Our starting design is a 120-residue nanobody aimed at a plasmid stabilization protein from Campylobacterota. All structures and binding outcomes here are computed; none is measured.

The target: MKIIHKPTFSQQLKQIIEYIAQDKPSASMNFKNKLKENINLIPNNPYQYEQSQYFDNKNIRNMTFKKYTIVYRVRPIKQEIEILRIFKQNKPPQQ

The starting binder: EVQLVESGGRLVRTGGSLRLSCAASGLTSSDEIYSWFRQAPGKEREVVADIEGEDGDTWHADFVKGRFTISRDNAKNTVYLQMNSLKPEDTAVYYCARVEFPPGYVSKHWGQGTQVTVSS

The predicted pose of the binder on its target:
Amino acid sequence: MKIIHKPTFSQQLKQIIEYIAQDKPSASMNFKNKLKENINLIPNNPYQYEQSQYFDNKNIRNMTFKKYTIVYRVRPIKQEIEILRIFKQNKPPQQ
Amino acid sequence: EVQLVESGGRLVRTGGSLRLSCAASGLTSSDEIYSWFRQAPGKEREVVADIEGEDGDTWHADFVKGRFTISRDNAKNTVYLQMNSLKPEDTAVYYCARVEFPPGYVSKHWGQGTQVTVSS
Repeated sequence: MKIIHKPTFSQQLKQIIEYIAQDKPSASMNFKNKLKENINLIPNNPYQYEQSQYFDNKNIRNMTFKKYTIVYRVRPIKQEIEILRIFKQNKPPQQ
Repeated sequence: EVQLVESGGRLVRTGGSLRLSCAASGLTSSDEIYSWFRQAPGKEREVVADIEGEDGDTWHADFVKGRFTISRDNAKNTVYLQMNSLKPEDTAVYYCARVEFPPGYVSKHWGQGTQVTVSS
């Protein structure tokens, strides 16, 4: 399966990397590399992570990484995984 | 507060066309995703299509692919669902939903729904 980074995800990731780098540049590089490794494992079992409670769509899933939520979509017919968003959740989701 | 108002649902014949509208009021951002859902009598709600914020990238469920098209007019803050080649199976209440990603948490908003009835 091909992994596609949506522009919004890339912008959000850049902001997170810049935030971490202000304190410790080596930590930002480690974060980026480890996140890439985890994203690259998604095609091995695309549905292993929970369905995203925000979308009511079985093909939209949430992965947790170092207190960040990564929202991605599985496109099984296209054989693609789209990485949609990355953000840090500070509050429980509203019901 | 964001409010979503759907319109355009009505009775049409098989093979006909309709355009649904979802007007959003209140503050908007470029970091939202709009979706159309439908719920037929006695069935669970199902996602039909979605559209990303200002970049306009779309997704359509396989059961409507080639027949329905989601679109957005940012100047009017309105999302559309163009429905062509309608079938009796498309009879449902259609809902607009918006997911917003503000700092700190994610929120979801629903419209009231609009009835689409397709007669044979």

Numbering runs sequentially along each chain, with no antibody scheme. The binder's CDR3 loop lies across the target's aromatic Y54, F55 and F87, while acidic residues in CDR1 and CDR2 pair with the target's K6, R73 and R85. Each round mutates the best design so far, and only improvements are kept.

Round 1. Say we engineer T58→A + V99→I into the binder: is the prediction a gain, a loss, or no real change? In CDR2, T58's backbone hydrogen-bonds to target R75. In CDR3, V99 rests against target Y54 and F55.

Result: A predicted loss. The variant has no reliable pose, and with two mutations at once, this round cannot assign blame.

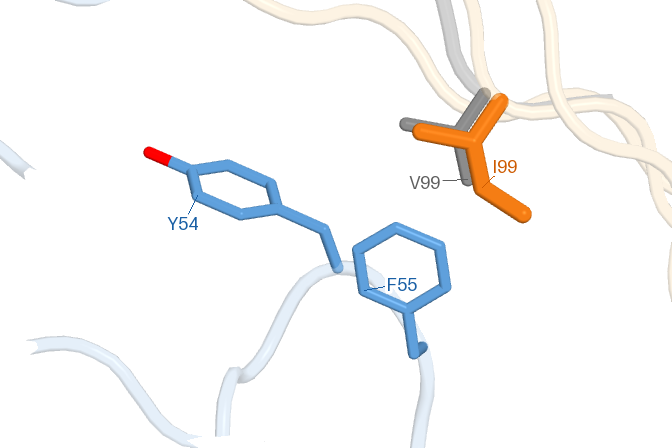
V99→I beside target Y54 and F55, with the old side chain gray, the new one orange and target residues blue. These views use one predicted model apiece and draw its polar contacts as dashes; the description keeps to bonds found in a majority of the models.

Round 2. Could V99→W give the binder a tighter hold? It swaps the small side chain on target Y54 and F55 for a double ring.

Result: No, a looser hold is predicted. No convincing complex forms, perhaps because tryptophan is too bulky for the space.

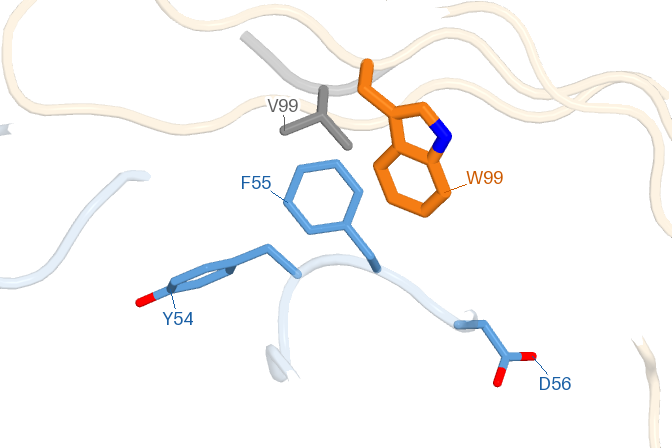
V99→W with target Y54, F55 and D56.

Round 3. Which direction does binding move with V99→T? Threonine keeps valine's shape against target Y54 and F55 but trades a methyl for a hydroxyl.

Result: Downward, in the prediction, and the pose becomes uncertain. Shape alone seems insufficient, since a hydroxyl is costly to bury against aromatic rings.

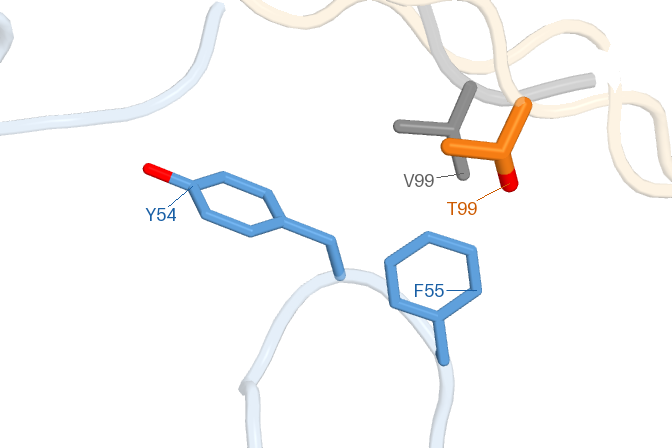
V99→T with target Y54 and F55.

Round 4. Can you predict how D57→A shifts affinity? This CDR2 aspartate forms a salt bridge with target K6 but also sits near the target's negative E82.

Result: Neither direction; predicted affinity is about unchanged. Alanine only grazes K6. Losing an attraction and a repulsion together may cancel out.

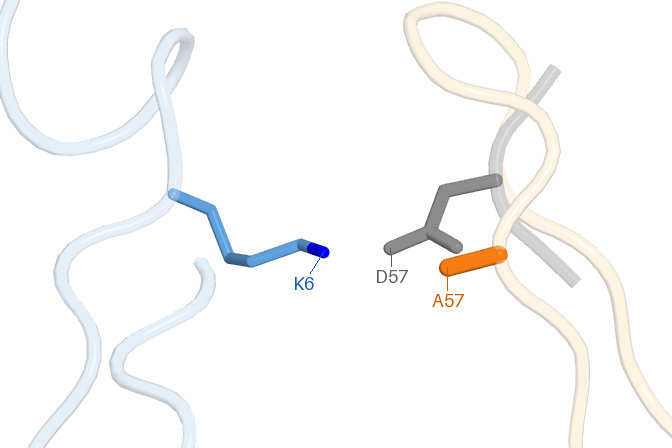
D57→A with target K6.

Round 5. What's the binding verdict on V106→K? This CDR3 valine leans on target Y54 and F87.

Result: Unfavorable, with weaker predicted binding. The binder cannot be placed with confidence, and a charged side chain probably suits this aromatic patch poorly.

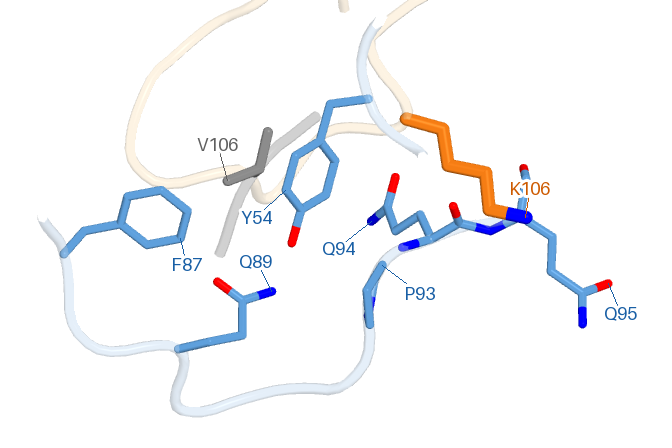
V106→K laid onto the earlier design's pose, with target residues including Y54, F87 and Q89.

Round 6. Say we introduce D50→Y + F101→V: gain, loss, or no real change? D50 in CDR2 pairs with target R73, and F101 in CDR3 presses against target F55, R85 and F87.

Result: A computed loss, with no dependable pose. Removing the salt bridge, shrinking the aromatic contact, or both could be responsible.

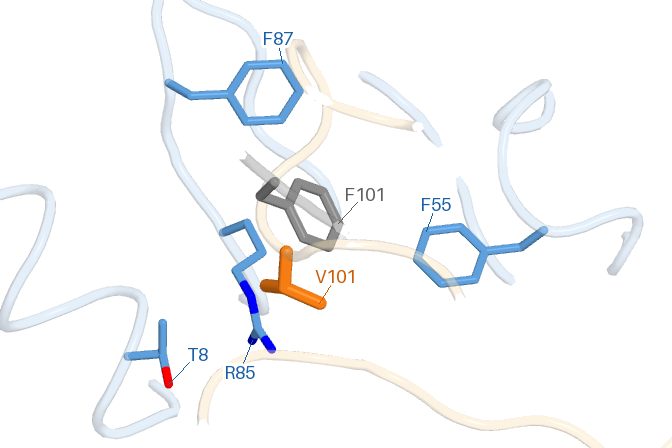
F101→V laid onto the earlier design's pose, with target T8, F55, R85 and F87.

Round 7. Could G104→T tighten the hold? This CDR3 glycine lightly brushes target Q89, N90 and K91.

Result: No, the modelled hold is looser, and the binder's placement is unclear. The loop may need glycine's backbone freedom, or lack room for a branched side chain.

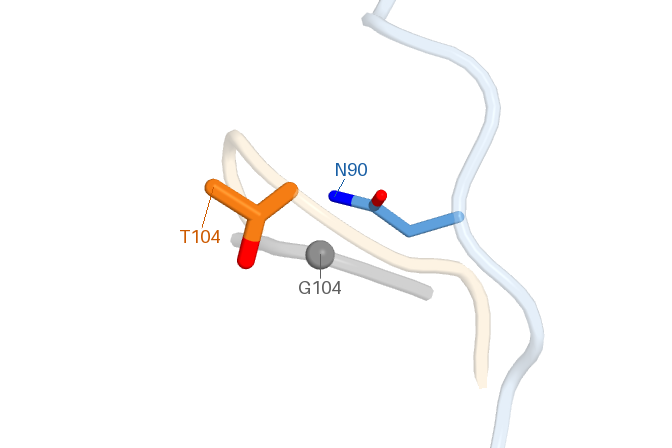
G104→T with target N90.

Round 8. Which way does binding move with W59→Q? The CDR2 tryptophan lies against target R75.

Result: Predicted binding moves downward, and no trustworthy pose emerges. Glutamine probably cannot replace the broad, flat face that tryptophan offers an arginine.

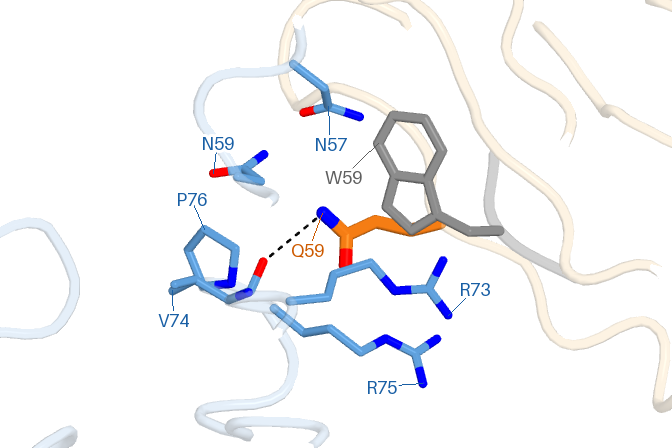
W59→Q with target residues including N57, R73 and R75.

Round 9. In which direction would you expect E54→L to shift affinity? This CDR2 glutamate has no lasting contact with the target.

Result: Upward; predicted affinity rises, and E54→L joins the best design so far. Leucine only skims target T8, so contacts explain little. Shedding a charge from a very acidic loop may help.

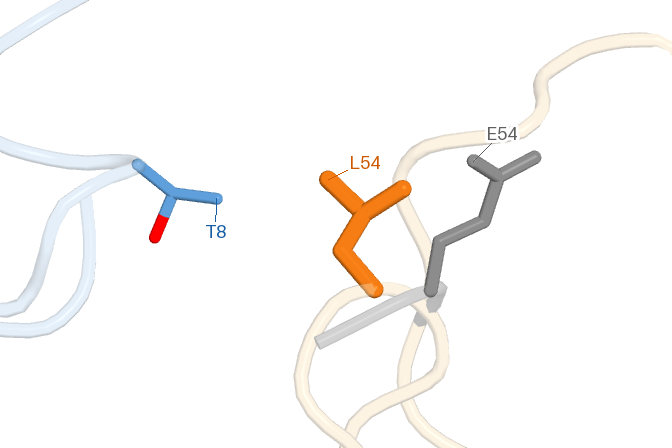
E54→L with target T8.

Round 10. What's the verdict on E32→S? This CDR1 glutamate makes only glancing contact with target R85.

Result: Favorable, with far stronger predicted binding, so E32→S is carried forward. Serine touches R85 just as lightly, leaving the gain unexplained by contacts. Possibly the glutamate paid a price for sitting near the interface without a firm salt bridge.

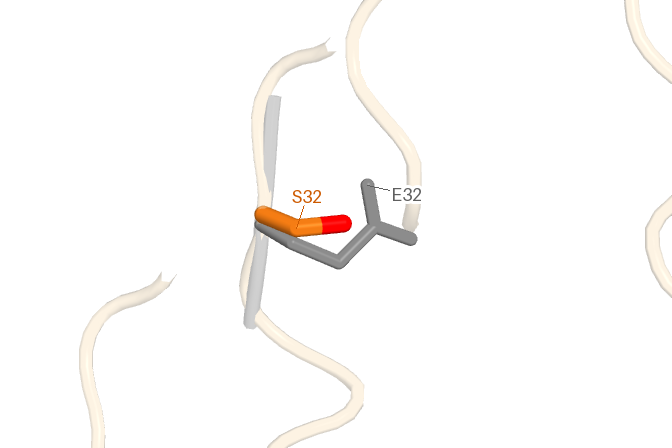
E32→S, with no target residue close enough to draw.

Round 11. Say we build in D50→E + T58→V: gain, loss, or no real change? Binder D50 forms the salt bridge to target R73, and binder T58 the backbone hydrogen bond to target R75.

Result: A large predicted loss. Both interactions survive, and E50 adds a hydrogen bond to target N57, so the contacts don't account for it. The longer acid may fit awkwardly, but neither mutation is tested alone.

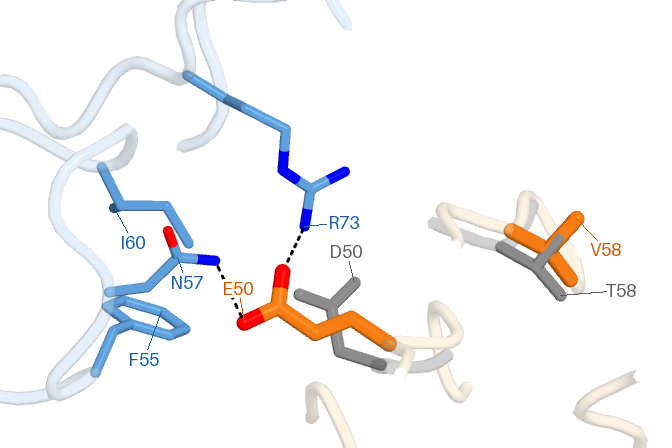
D50→E + T58→V with target F55, N57, I60 and R73.

Round 12. Could V99→I on its own give a tighter hold? It adds one carbon to the valine lying on target Y54 and F55.

Result: No, a far looser hold is predicted. Isoleucine still meets both rings. Taken with the tryptophan and threonine variants, this suggests a nonpolar niche closely matched to valine's size.

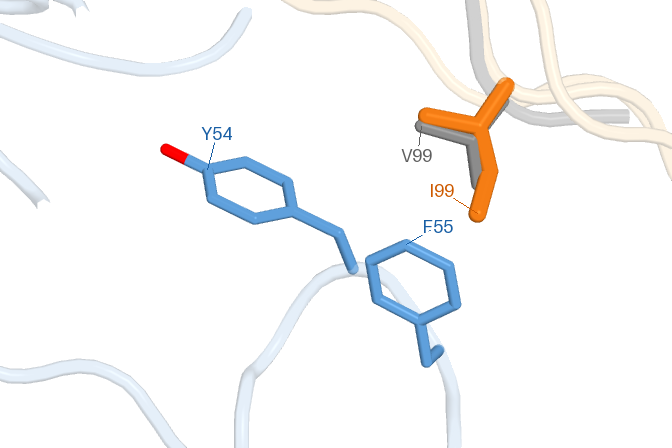
V99→I with target Y54 and F55.

Round 13. Which direction does binding move with T58→Q? The binder's threonine reaches target R75 through its backbone.

Result: Nowhere; predicted binding stays about flat, and T58 remains. Glutamine makes the same hydrogen bond, which plausibly depends little on the side chain. That hints, without proof, that D50→E caused the drop in round 11.

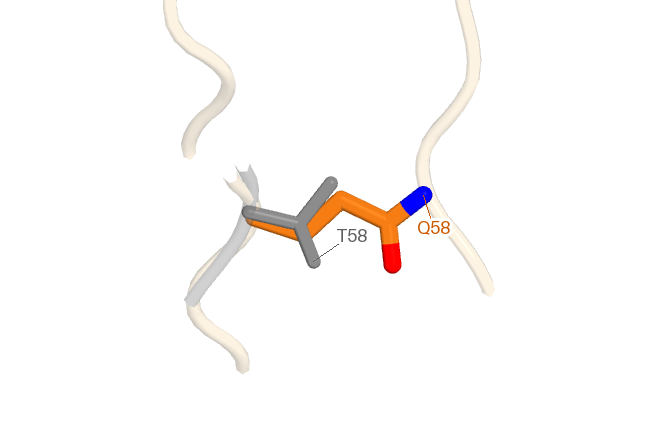
T58→Q, with no target residue near enough to show.

Round 14. Can you predict how Y34→T + G53→S shifts affinity? Neither Y34 in CDR1 nor G53 in CDR2 touches the target consistently.

Result: Upward; computed affinity rises, and both mutations are kept. The new residues make no steady contact either, but binder E52 gains a salt bridge to target K6, and binder W59 trades its contact with target R75 for one with target N57. The pair may subtly reposition CDR2, though neither can be credited separately.

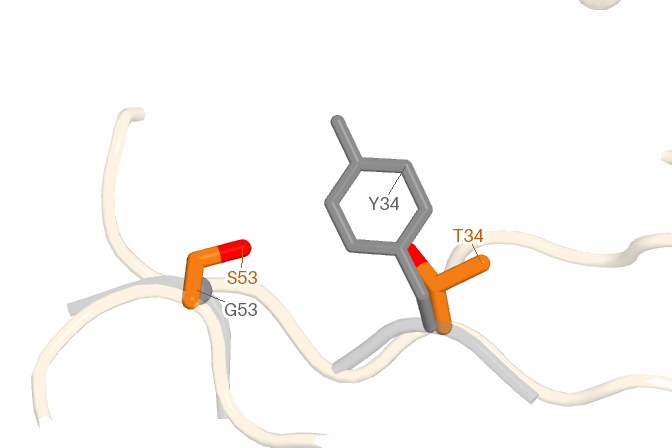
Y34→T + G53→S, with no target residue close enough to draw.

Round 15. What's the binding verdict on E52→Y + F101→D? Binder E52 now bridges target K6 and R85, while binder F101 covers target F55, R85 and F87.

Result: Unfavorable, with far weaker predicted binding and no credible pose. One mutation removes salt bridges and the other puts a charge on a largely aromatic surface, so either could do the damage.

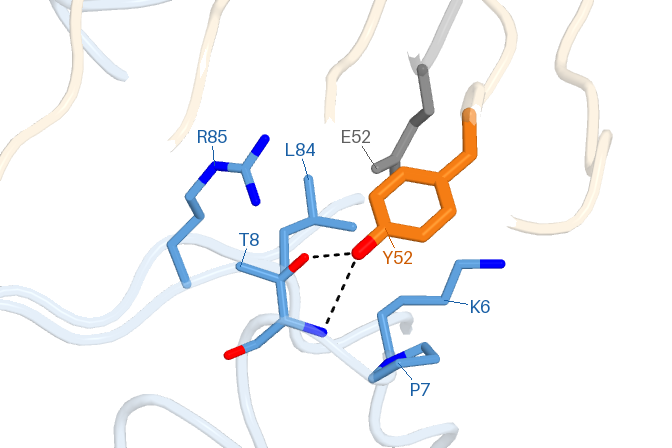
E52→Y with target residues including K6, T8 and R85.

Round 16. Say we engineer I33→Y into CDR1: gain, loss, or no real change? The isoleucine sits against target F55.

Result: A large predicted loss. Tyrosine still contacts F55, but binder V99 no longer does, suggesting that the bigger ring disrupts the neighboring fit. A new backbone hydrogen bond between binder G104 and target N90 does not compensate.

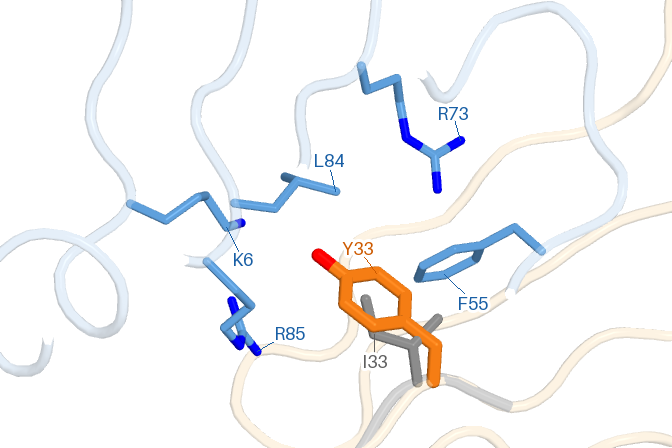
I33→Y with target residues including F55, R73 and R85.

Round 17. Could S107→D tighten the binder's hold? This CDR3 serine just grazes target P93.

Result: No, the predicted hold stays similar, and S107 remains. Aspartate forms a salt bridge with target K91, but a pairing on a target loop may gain little over contact with water.

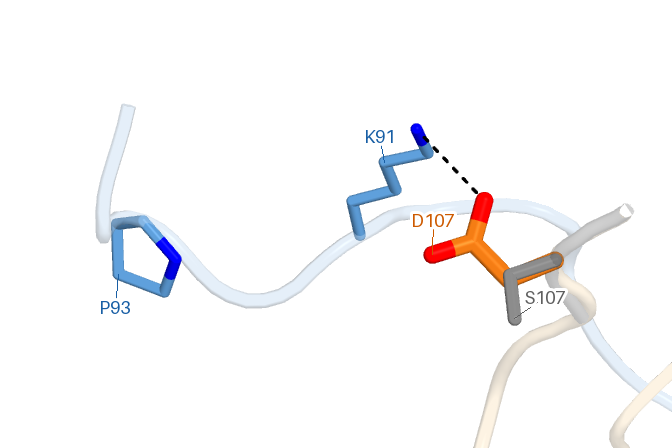
S107→D with target K91 and P93.

The best design overall carries E32→S + Y34→T + G53→S + E54→L. It is predicted to bind far better than the start, with a confidently modelled interface.

Its sequence: EVQLVESGGRLVRTGGSLRLSCAASGLTSSDSITSWFRQAPGKEREVVADIESLDGDTWHADFVKGRFTISRDNAKNTVYLQMNSLKPEDTAVYYCARVEFPPGYVSKHWGQGTQVTVSS

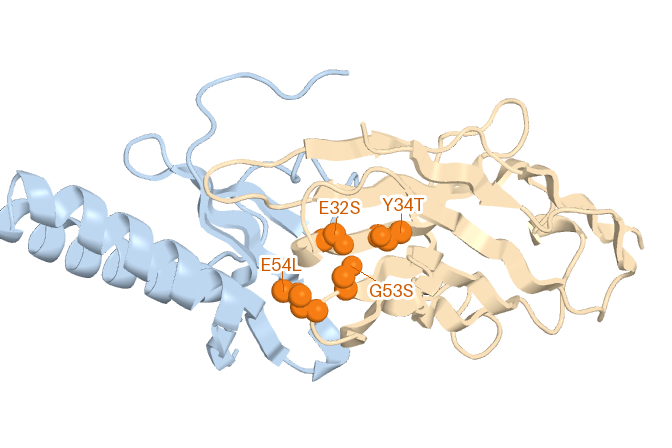
The whole final complex, with the target pale blue, the binder pale orange and side chains that differ from the start as orange spheres.

So what does this target want? The predictions favor a closely fitted nonpolar surface over its Y54, F55 and F87, supplied by binder I33, V99, F101 and V106. Around that core, they favor acids at binder positions 31, 50, 52 and 55 facing the target's R85, R73 and K6, along with tryptophan at binder position 59 and glycine at 104. Binder positions 57, 58 and 107 each tolerate at least one substitution.

The predicted gains come from beside the main contacts: replacing the binder's unpaired glutamates at 32 and 54 with uncharged residues, and introducing T34 and S53 together. The predictions argue against extra bulk at binder positions 33 and 99, polarity at 99, a positive charge at 106, and assuming that one more hydrogen bond or salt bridge must help.